Replacing residues in an antibody Fv against an archaeal phosphoesterase

The target is a phosphoesterase from Candidatus Methanoliparales, or possibly one domain of it: MLIGVISDTHADTIRDVDHRIIDALKDVDLVVHAGDITSIDVLNELKLVKDVVAVKGNMDSLDIKKILPDTEKIEIDGKKIRVIHGWGAPFGLEYKLLKRFDDVDVIIYGHTHIPMNKIINNTLLFNPGTARKSYGLLNIDNGEIRGDIIKL

The starting Fv, numbered sequentially along VH and along VL, is: VH: QVQLQESGPGLVKPSETLSVTCTVSGGSISSSSTLWGWIRQPPGKGLEWIGSISSFGLALYNPSLKSRVTISVDTSKNQFSLKLSSVTAADTAVYYCARQEAVDPTIRGKYLRPPIDHWGQGTLVTVSS VL: DIQMTQSPSTLSASVGDSVTITCRASQSISDYLAWYQQKPGKAPKLLIYKASTLQSGVPSRFSGSGSGTEFTLTISSLQPDDFATYYCQQFKNRVLTFGQGTKLEIK

Structure prediction before any mutation:
Amino acid sequence: MLIGVISDTHADTIRDVDHRIIDALKDVDLVVHAGDITSIDVLNELKLVKDVVAVKGNMDSLDIKKILPDTEKIEIDGKKIRVIHGWGAPFGLEYKLLKRFDDVDVIIYGHTHIPMNKIINNTLLFNPGTARKSYGLLNIDNGEIRGDIIKL
Amino acid sequence: QVQLQESGPGLVKPSETLSVTCTVSGGSISSSSTLWGWIRQPPGKGLEWIGSISSFGLALYNPSLKSRVTISVDTSKNQFSLKLSSVTAADTAVYYCARQEAVDPTIRGKYLRPPIDHWGQGTLVTVSS
Amino acid sequence: DIQMTQSPSTLSASVGDSVTITCRASQSISDYLAWYQQKPGKAPKLLIYKASTLQSGVPSRFSGSGSGTEFTLTISSLQPDDFATYYCQQFKNRVLTFGQGTKLEIK
Repeated sequence: MLIGVISDTHADTIRDVDHRIIDALKDVDLVVHAGDITSIDVLNELKLVKDVVAVKGNMDSLDIKKILPDTEKIEIDGKKIRVIHGWGAPFGLEYKLLKRFDDVDVIIYGHTHIPMNKIINNTLLFNPGTARKSYGLLNIDNGEIRGDIIKL
Repeated sequence: QVQLQESGPGLVKPSETLSVTCTVSGGSISSSSTLWGWIRQPPGKGLEWIGSISSFGLALYNPSLKSRVTISVDTSKNQFSLKLSSVTAADTAVYYCARQEAVDPTIRGKYLRPPIDHWGQGTLVTVSS
Repeated sequence: DIQMTQSPSTLSASVGDSVTITCRASQSISDYLAWYQQKPGKAPKLLIYKASTLQSGVPSRFSGSGSGTEFTLTISSLQPDDFATYYCQQFKNRVLTFGQGTKLEIK
């Protein structure tokens, strides 16, 4: 199963999203958006054509905040994935997330605009960075997890 | 008042590629939260959805046809197109283009797909030697 | 795929009658169901979406009901213009499927 991971798009319309990200999404089975979208129109347009799991960020519009949760859970091939936007300063955020979500295989987050693709204490910390600079691909197959960050 | 008009060759030889273009008038193909679809109807038979495309180029296809179908959009011409490869007599049908758009106020983010609210007139494409 | 089954396949009725057409989904589609009317040689027209909401310009003698797996289209006080083929269609997921159609014929 191939997951397209994007975050911090800060877009008013889907046309504000880099076409290279849109092209990459053609092949994914699921899109995960880790928050700061920021228009509900972007979310609605993606949902027309892809399964989308999304969480709200603090910069999201009020109508997004009314319909999206703070966190999401995904289970794929026995692997437990948590999705959250994140909060506060970027330094040390990965360790705060590990304290909040124990016994999970992947934590997908955004907020910092800084890509992260690192295993800490048997948990993959995966941040695609800001959609203006990068996106993520997460492959889960036969119980194996591989994350890739693609720079634009 | 959106209008949809199909155009293309009415006759296609077996094993070749069927091609139909839909021209949109009275509205923009770049409208947000809209899908542009293709449906076919063999003579005397029911309706079969072929696929749909967003204005930004992501398409959905009927799994039974996916290996042979390409849908594309050309926003500069206000058009979208269907290509169906390796046709047989079973692909003889009336081909309709369609718009899918929400027709009533709903809580945003709840609709996964809008219904088909506008249909073209249809064009018969016959697959024959 | 979600299979849509209509009954009856053909229905004969007279002007002024009330008729009911049934549509069954192979799994729950909540209320994500549309009804279309198609006259010979014409494109289908949307009558009802979200199971029970009439499209603008559709006469009130058309009504839809149901949720989950069972849905009905009712036409009260049939008019000559109502003799056509009717299709249900689910739009719950991204693979759209139609019922096989119900032909409403004049008796």

All structures and binding changes described here are computational predictions, not experimental observations.

The first mutant is VH L58->Q, and the predicted outcome is essentially no change in affinity. In CDR-H2, L58 rests against target I22, L25, K26 and V49, a largely hydrophobic patch. The polar glutamine keeps only K26 and V49, and VH P114 loses contact with target L48. New hydrogen bonds, from VH S32 to target D41 and from the VH P105 backbone to target N44, may compensate. The starting design remains the reference, against which mutants are compared.

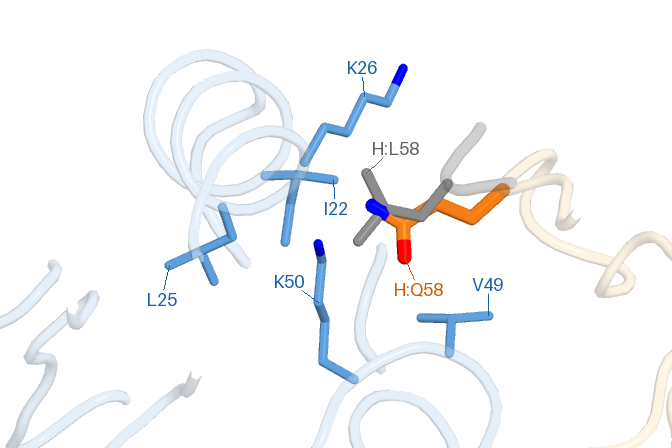
VH L58->Q beside target I22, L25, K26, V49 and K50, with the old side chain gray, the new one orange and target residues blue. Dashes in these pictures mark polar contacts in a single prediction; the text goes by what most predictions agree on, which may be fewer bonds.

Carrying VH L35->F and VH R108->L, the binder is predicted to bind far more weakly than the reference. L35 in CDR-H1 originally lies against target L48, while R108 in CDR-H3 only grazes target I67. The mutant cannot be placed reliably on the target, so there are no new contacts to interpret. The added bulk, the lost charge or both could be responsible.

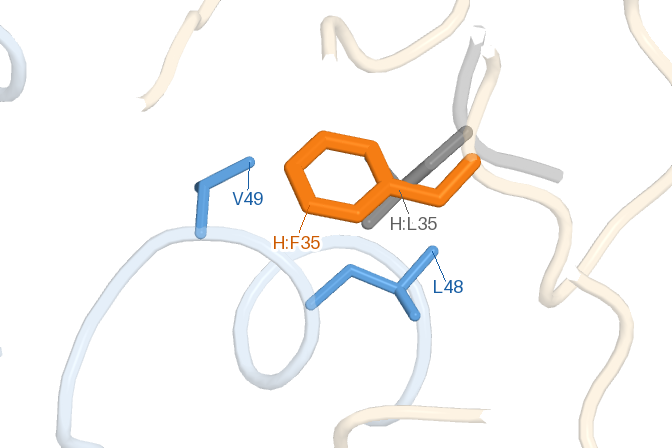
VH L35->F with target L48 and V49.

I'd call VH F56->K with VH R108->Q a large loss in predicted binding. F56 in CDR-H2 nestles among target I14, I22, E45 and V49, and putting a charge into such hydrophobic surroundings is plausibly costly. However, the position of the bound mutant is again uncertain, and R108 has changed in both of these pairs, so we cannot single out the lysine.

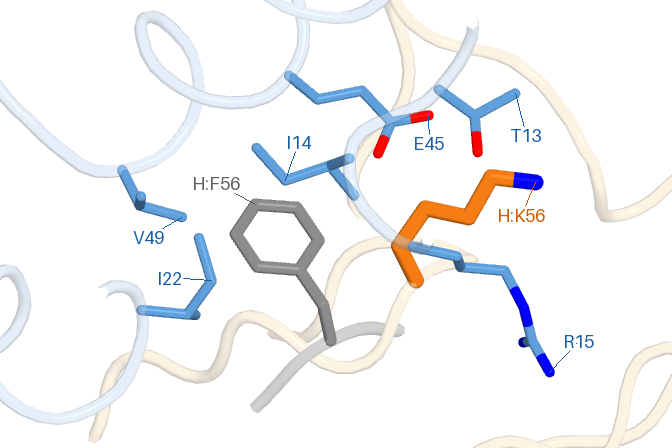
VH F56->K with target T13, I14, R15, I22, E45 and V49.

For VH L58->I with VH I107->P, the prediction is improved binding. Isoleucine keeps the hydrophobic contacts with target I22, L25 and V49 and gives up K26. Position 107 in CDR-H3 makes no lasting contact before or after. The branched side chain might fit better, or proline might stiffen the loop, but the contacts do not settle which matters. This mutant becomes the reference, and both replacements carry forward.

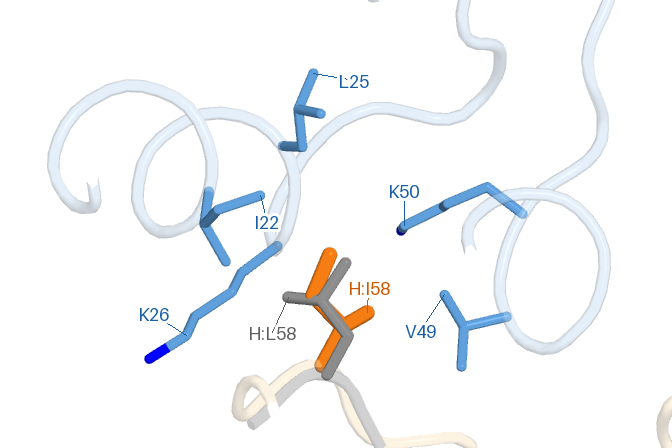
VH L58->I with target I22, L25, K26, V49 and K50.

With VH S33->F, modelled binding moves upward. The small CDR-H1 serine only brushes target E45 and L48. Phenylalanine lies against target D41, N44 and E45, and its backbone hydrogen-bonds to E45. Nearby, VH S32 gains a hydrogen bond to target R15, and VH F56 reaches target L46. Even polar residues have carbon atoms on which a ring can rest, so the gain probably comes from covering more of this helix. F33 joins I58 and P107 in the new reference.

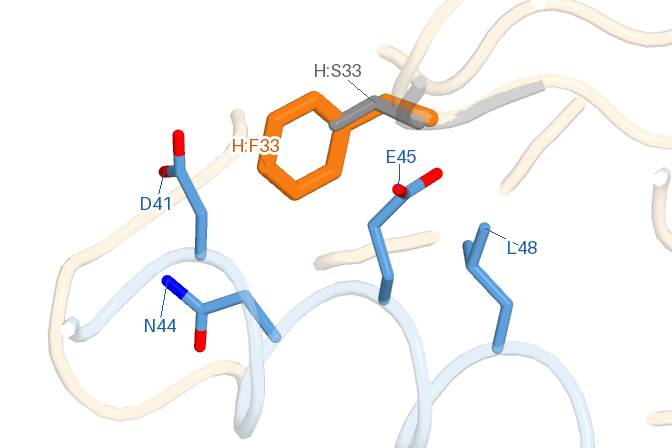
VH S33->F with target D41, N44, E45 and L48.

For VH K110->R with VH Y111->R, the predicted affinity is about that of the reference. Neither CDR-H3 position holds a consistent contact with the target, before or after. The added positive charge apparently finds no partner, and the reference stands.

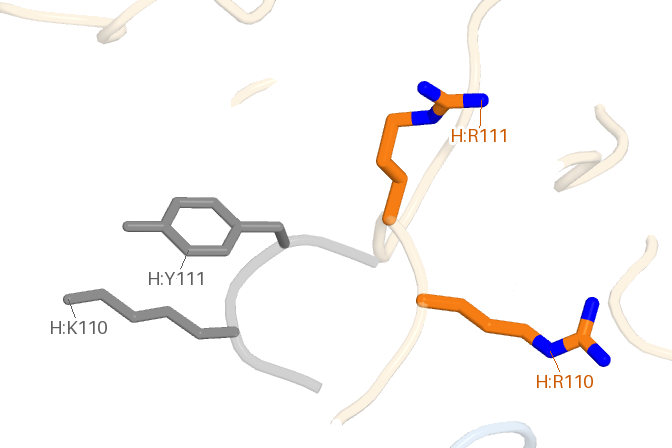
VH K110->R and VH Y111->R, with no target residue near enough to draw.

Carrying VH K110->R alone, the binder is essentially unchanged in computed binding. Arginine keeps the charge of lysine and offers more hydrogen-bond donors, but it engages the target no more steadily than lysine does.

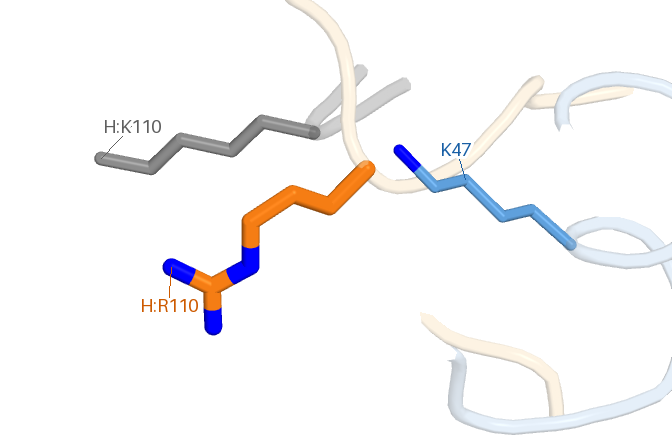
VH K110->R with target K47.

I'd call VH S30->T with VH K110->R neutral for predicted binding. At position 30 in CDR-H1, serine and threonine both just skim target R15. R110 now grazes target N44, but such a marginal contact seems to add little, and neither replacement is kept.

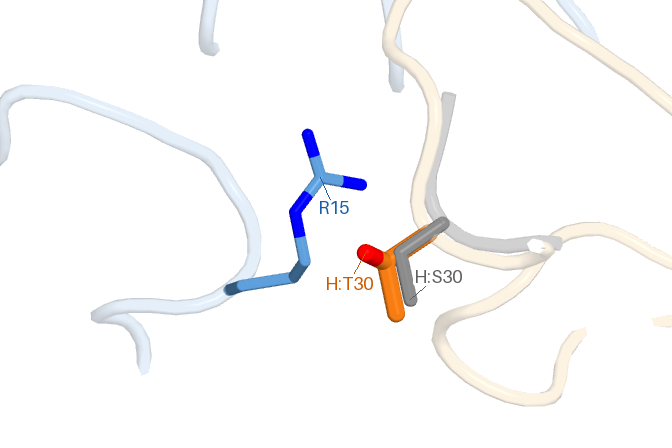
VH S30->T with target R15.

For VH Y111->R with VH L112->V, the prediction is little change from the reference. Position 111 still has no stable partner. At position 112 in CDR-H3, leucine rests on target N44, whereas the shorter valine rests on target L48, one helical turn away. This looks like an even trade.

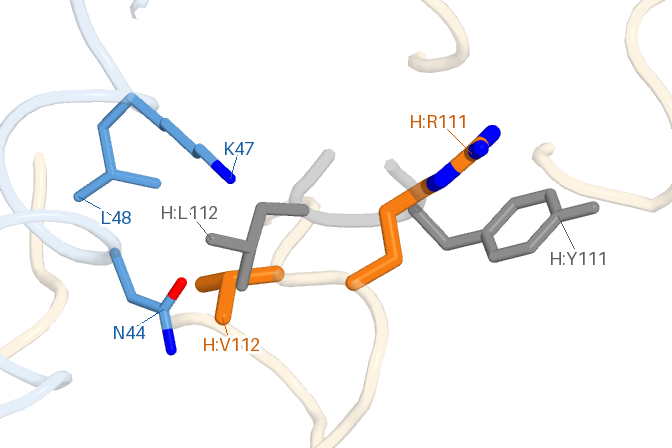
VH L112->V and VH Y111->R with target N44, K47 and L48.

With VH L35->F on its own, modelled binding moves downward. Leucine contacts target L48, and phenylalanine contacts both L48 and V49, but VH L112 loses its hold on target N44. The ring may be too bulky here, disturbing the neighboring packing. Notice that touching more of the target need not mean fitting it better. This replacement may have contributed to the larger loss when paired with VH R108->L, although that mutant came from an earlier reference. L35 stays.

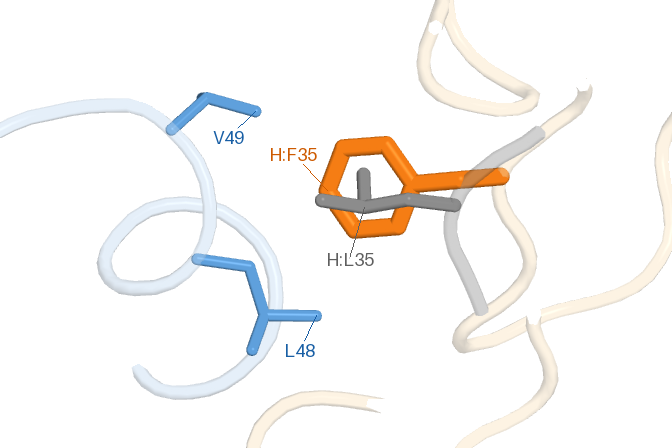
VH L35->F with target L48 and V49.

For VH S30->T alone, the predicted outcome is no appreciable change in affinity. Threonine keeps the hydroxyl and adds a methyl group, yet its contact with target R15 is as faint as that of serine. The position seems too peripheral for the difference to matter.

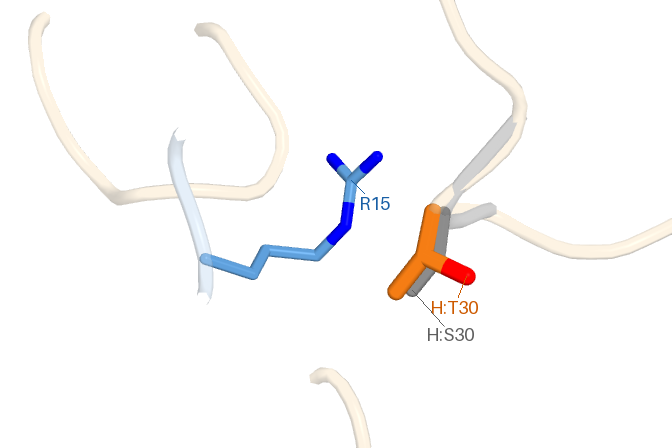
VH S30->T with target R15.

Carrying only VH L112->V, the binder is expected to bind about as well as the reference. Valine gives up the leucine's contact with target N44 and merely brushes target L48. That packing on N44 therefore appears dispensable, which suggests that its loss is not the whole explanation for VH L35->F.

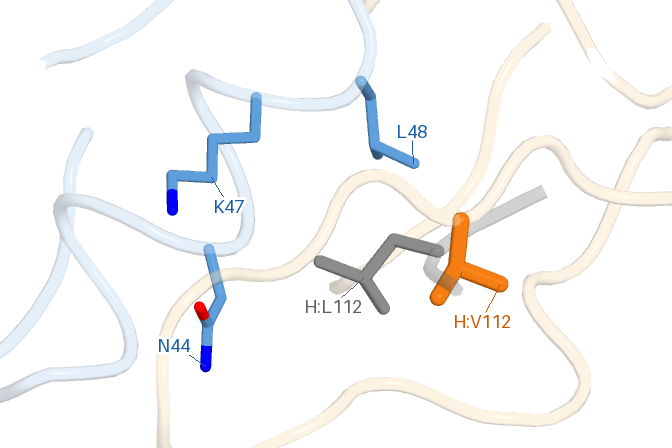
VH L112->V with target N44, K47 and L48.

I'd call VH G57->W with VL R94->Y a loss for predicted binding. R94 in CDR-L3 forms a salt bridge with target D51, hydrogen-bonds to the backbone of target K47, L48 and K50, and lies along V49, K50 and D51. Tyrosine keeps much of the packing and hydrogen-bonds to D51 and to the backbone of K47, K50 and D51, but being uncharged it cannot make the salt bridge. In CDR-H2, tryptophan only grazes target K26, as glycine does.

Elsewhere, VH S55 gains a hydrogen bond to target E45 and VH I58 reaches target K26, evidently without making up the difference. The missing charge pair is a likely cause, but replacing a flexible glycine could also strain CDR-H2, and this mutant does not separate the two. The reference is retained.

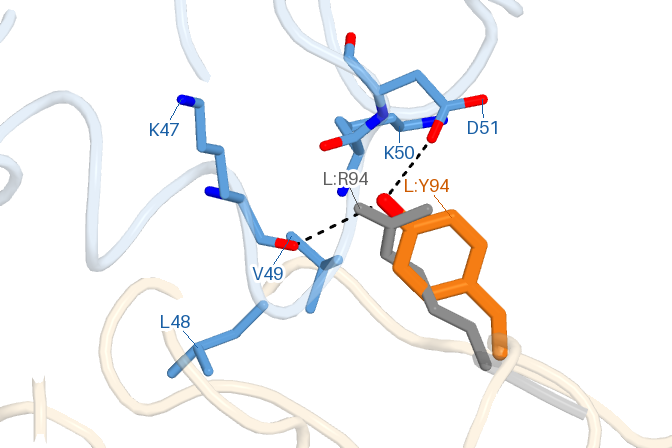
VL R94->Y with target K47, L48, V49, K50 and D51.

For VH K110->R with VH L112->V, predicted binding is level with the reference. R110 reaches loosely toward target D41 and N44, while V112 keeps the contact with N44 and adds target K47. Valine finds different partners in each mutant that carries it, with similar outcomes, suggesting that this stretch of CDR-H3 has no strongly preferred fit.

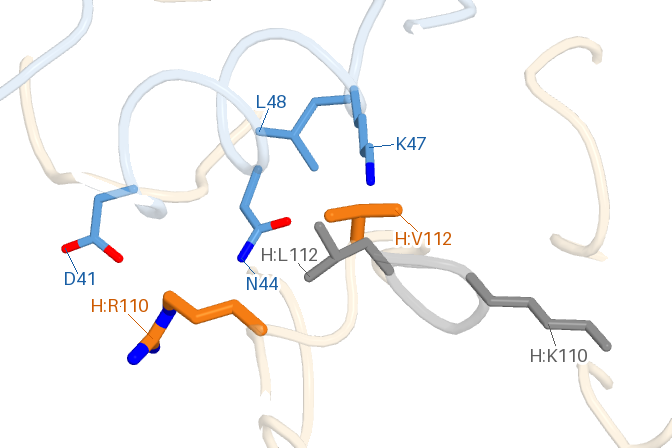
VH L112->V and VH K110->R with target D41, N44, K47 and L48.

With VH L60->F, modelled binding moves sharply downward. Both side chains at this CDR-H2 position rest on target V49. VL R94 gains packing against target L48, while VH F56 loses target L46. These modest shifts do not explain so large a drop, though the rigid ring may crowd a space that leucine fills comfortably. L60 stays.

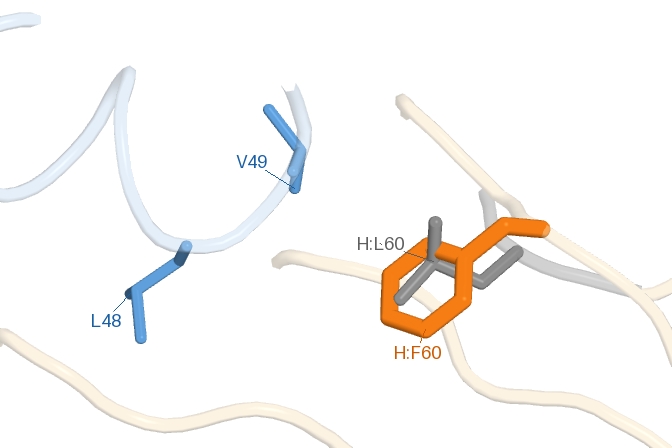
VH L60->F with target L48 and V49.

For VH T34->V, the predicted outcome is much the same affinity. In CDR-H1, threonine lightly touches target E45 and L48, and the similarly shaped valine lightly touches only L48. The hydroxyl appears to contribute little, and the reference is unchanged.

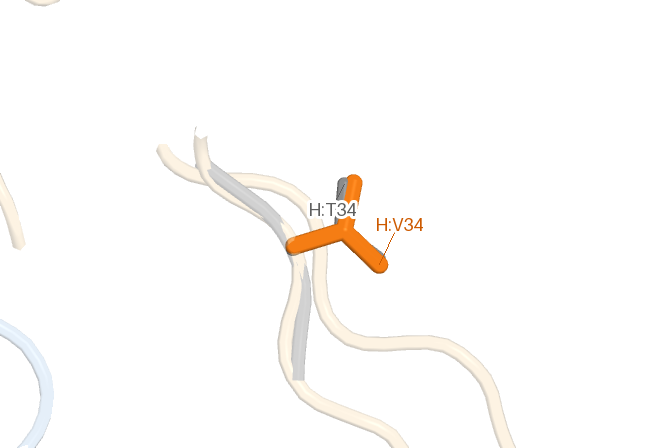
VH T34->V, with no target residue near enough to draw.

Carrying VH Y111->R alone, the binder is on a par with the reference in computed binding. Neither the aromatic ring nor the charged side chain settles against the target, consistent with the paired mutants that include this replacement.

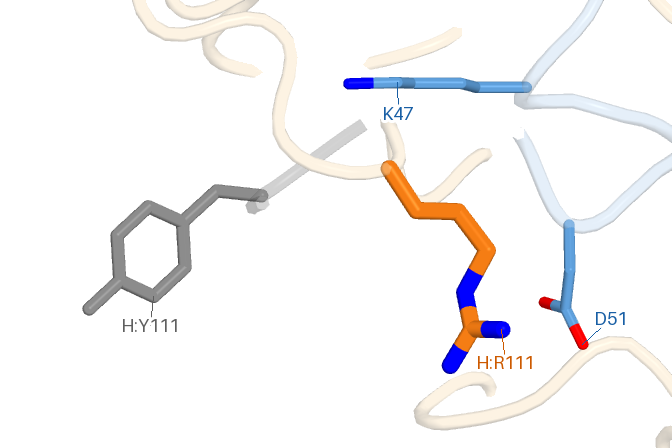
VH Y111->R with target K47 and D51, the old binder being overlaid on the new pose.

The best design overall carries VH S33->F, VH L58->I and VH I107->P. It has a confidently modelled interface and is predicted to bind far better than the starting Fv.

Its sequence is: VH: QVQLQESGPGLVKPSETLSVTCTVSGGSISSSFTLWGWIRQPPGKGLEWIGSISSFGIALYNPSLKSRVTISVDTSKNQFSLKLSSVTAADTAVYYCARQEAVDPTPRGKYLRPPIDHWGQGTLVTVSS VL: DIQMTQSPSTLSASVGDSVTITCRASQSISDYLAWYQQKPGKAPKLLIYKASTLQSGVPSRFSGSGSGTEFTLTISSLQPDDFATYYCQQFKNRVLTFGQGTKLEIK

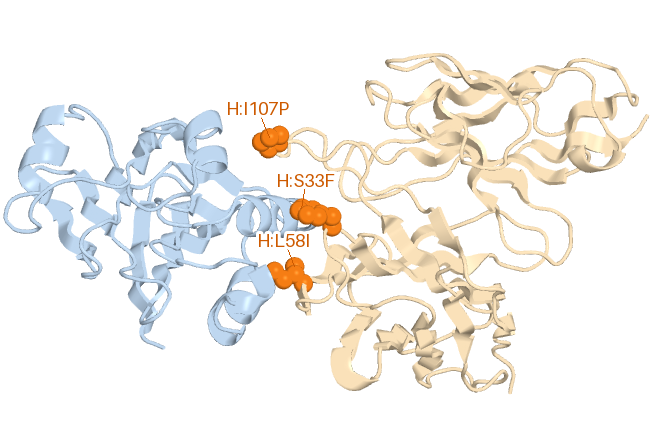
The final complex, with the target pale blue, the binder pale orange and the side chains that differ from the start as orange spheres.

Against this target, the predictions favor well-fitted hydrophobic side chains on the helical surface formed by I14, I22, L25, L46, L48 and V49. VH F56 occupies the middle of that surface, with VH I58 beside it, although glutamine is tolerated at 58 and isoleucine's benefit cannot be separated from that of VH P107. VH L35 and P114 cover target L48, and VH L60 covers target V49. The clearest single gain comes from an aromatic ring at VH 33, spread over target D41, N44 and E45.

Around this core, the favored design makes polar contacts. VH S32 and S55 hydrogen-bond to target R15, the VH T106 backbone bonds to target N44, and VL R94 pairs its positive charge with target D51 while bonding to the nearby backbone. The replacements tried at VH 30, 34, 110, 111 and 112 make little predicted difference.

The predictions argue most directly against enlarging VH L35 or L60 to phenylalanine. They also favor keeping the ring at VH 56, glycine at VH 57, and the arginines at VL 94 and at VH 108, which rests on target I67, though the evidence for each of these comes only from paired replacements.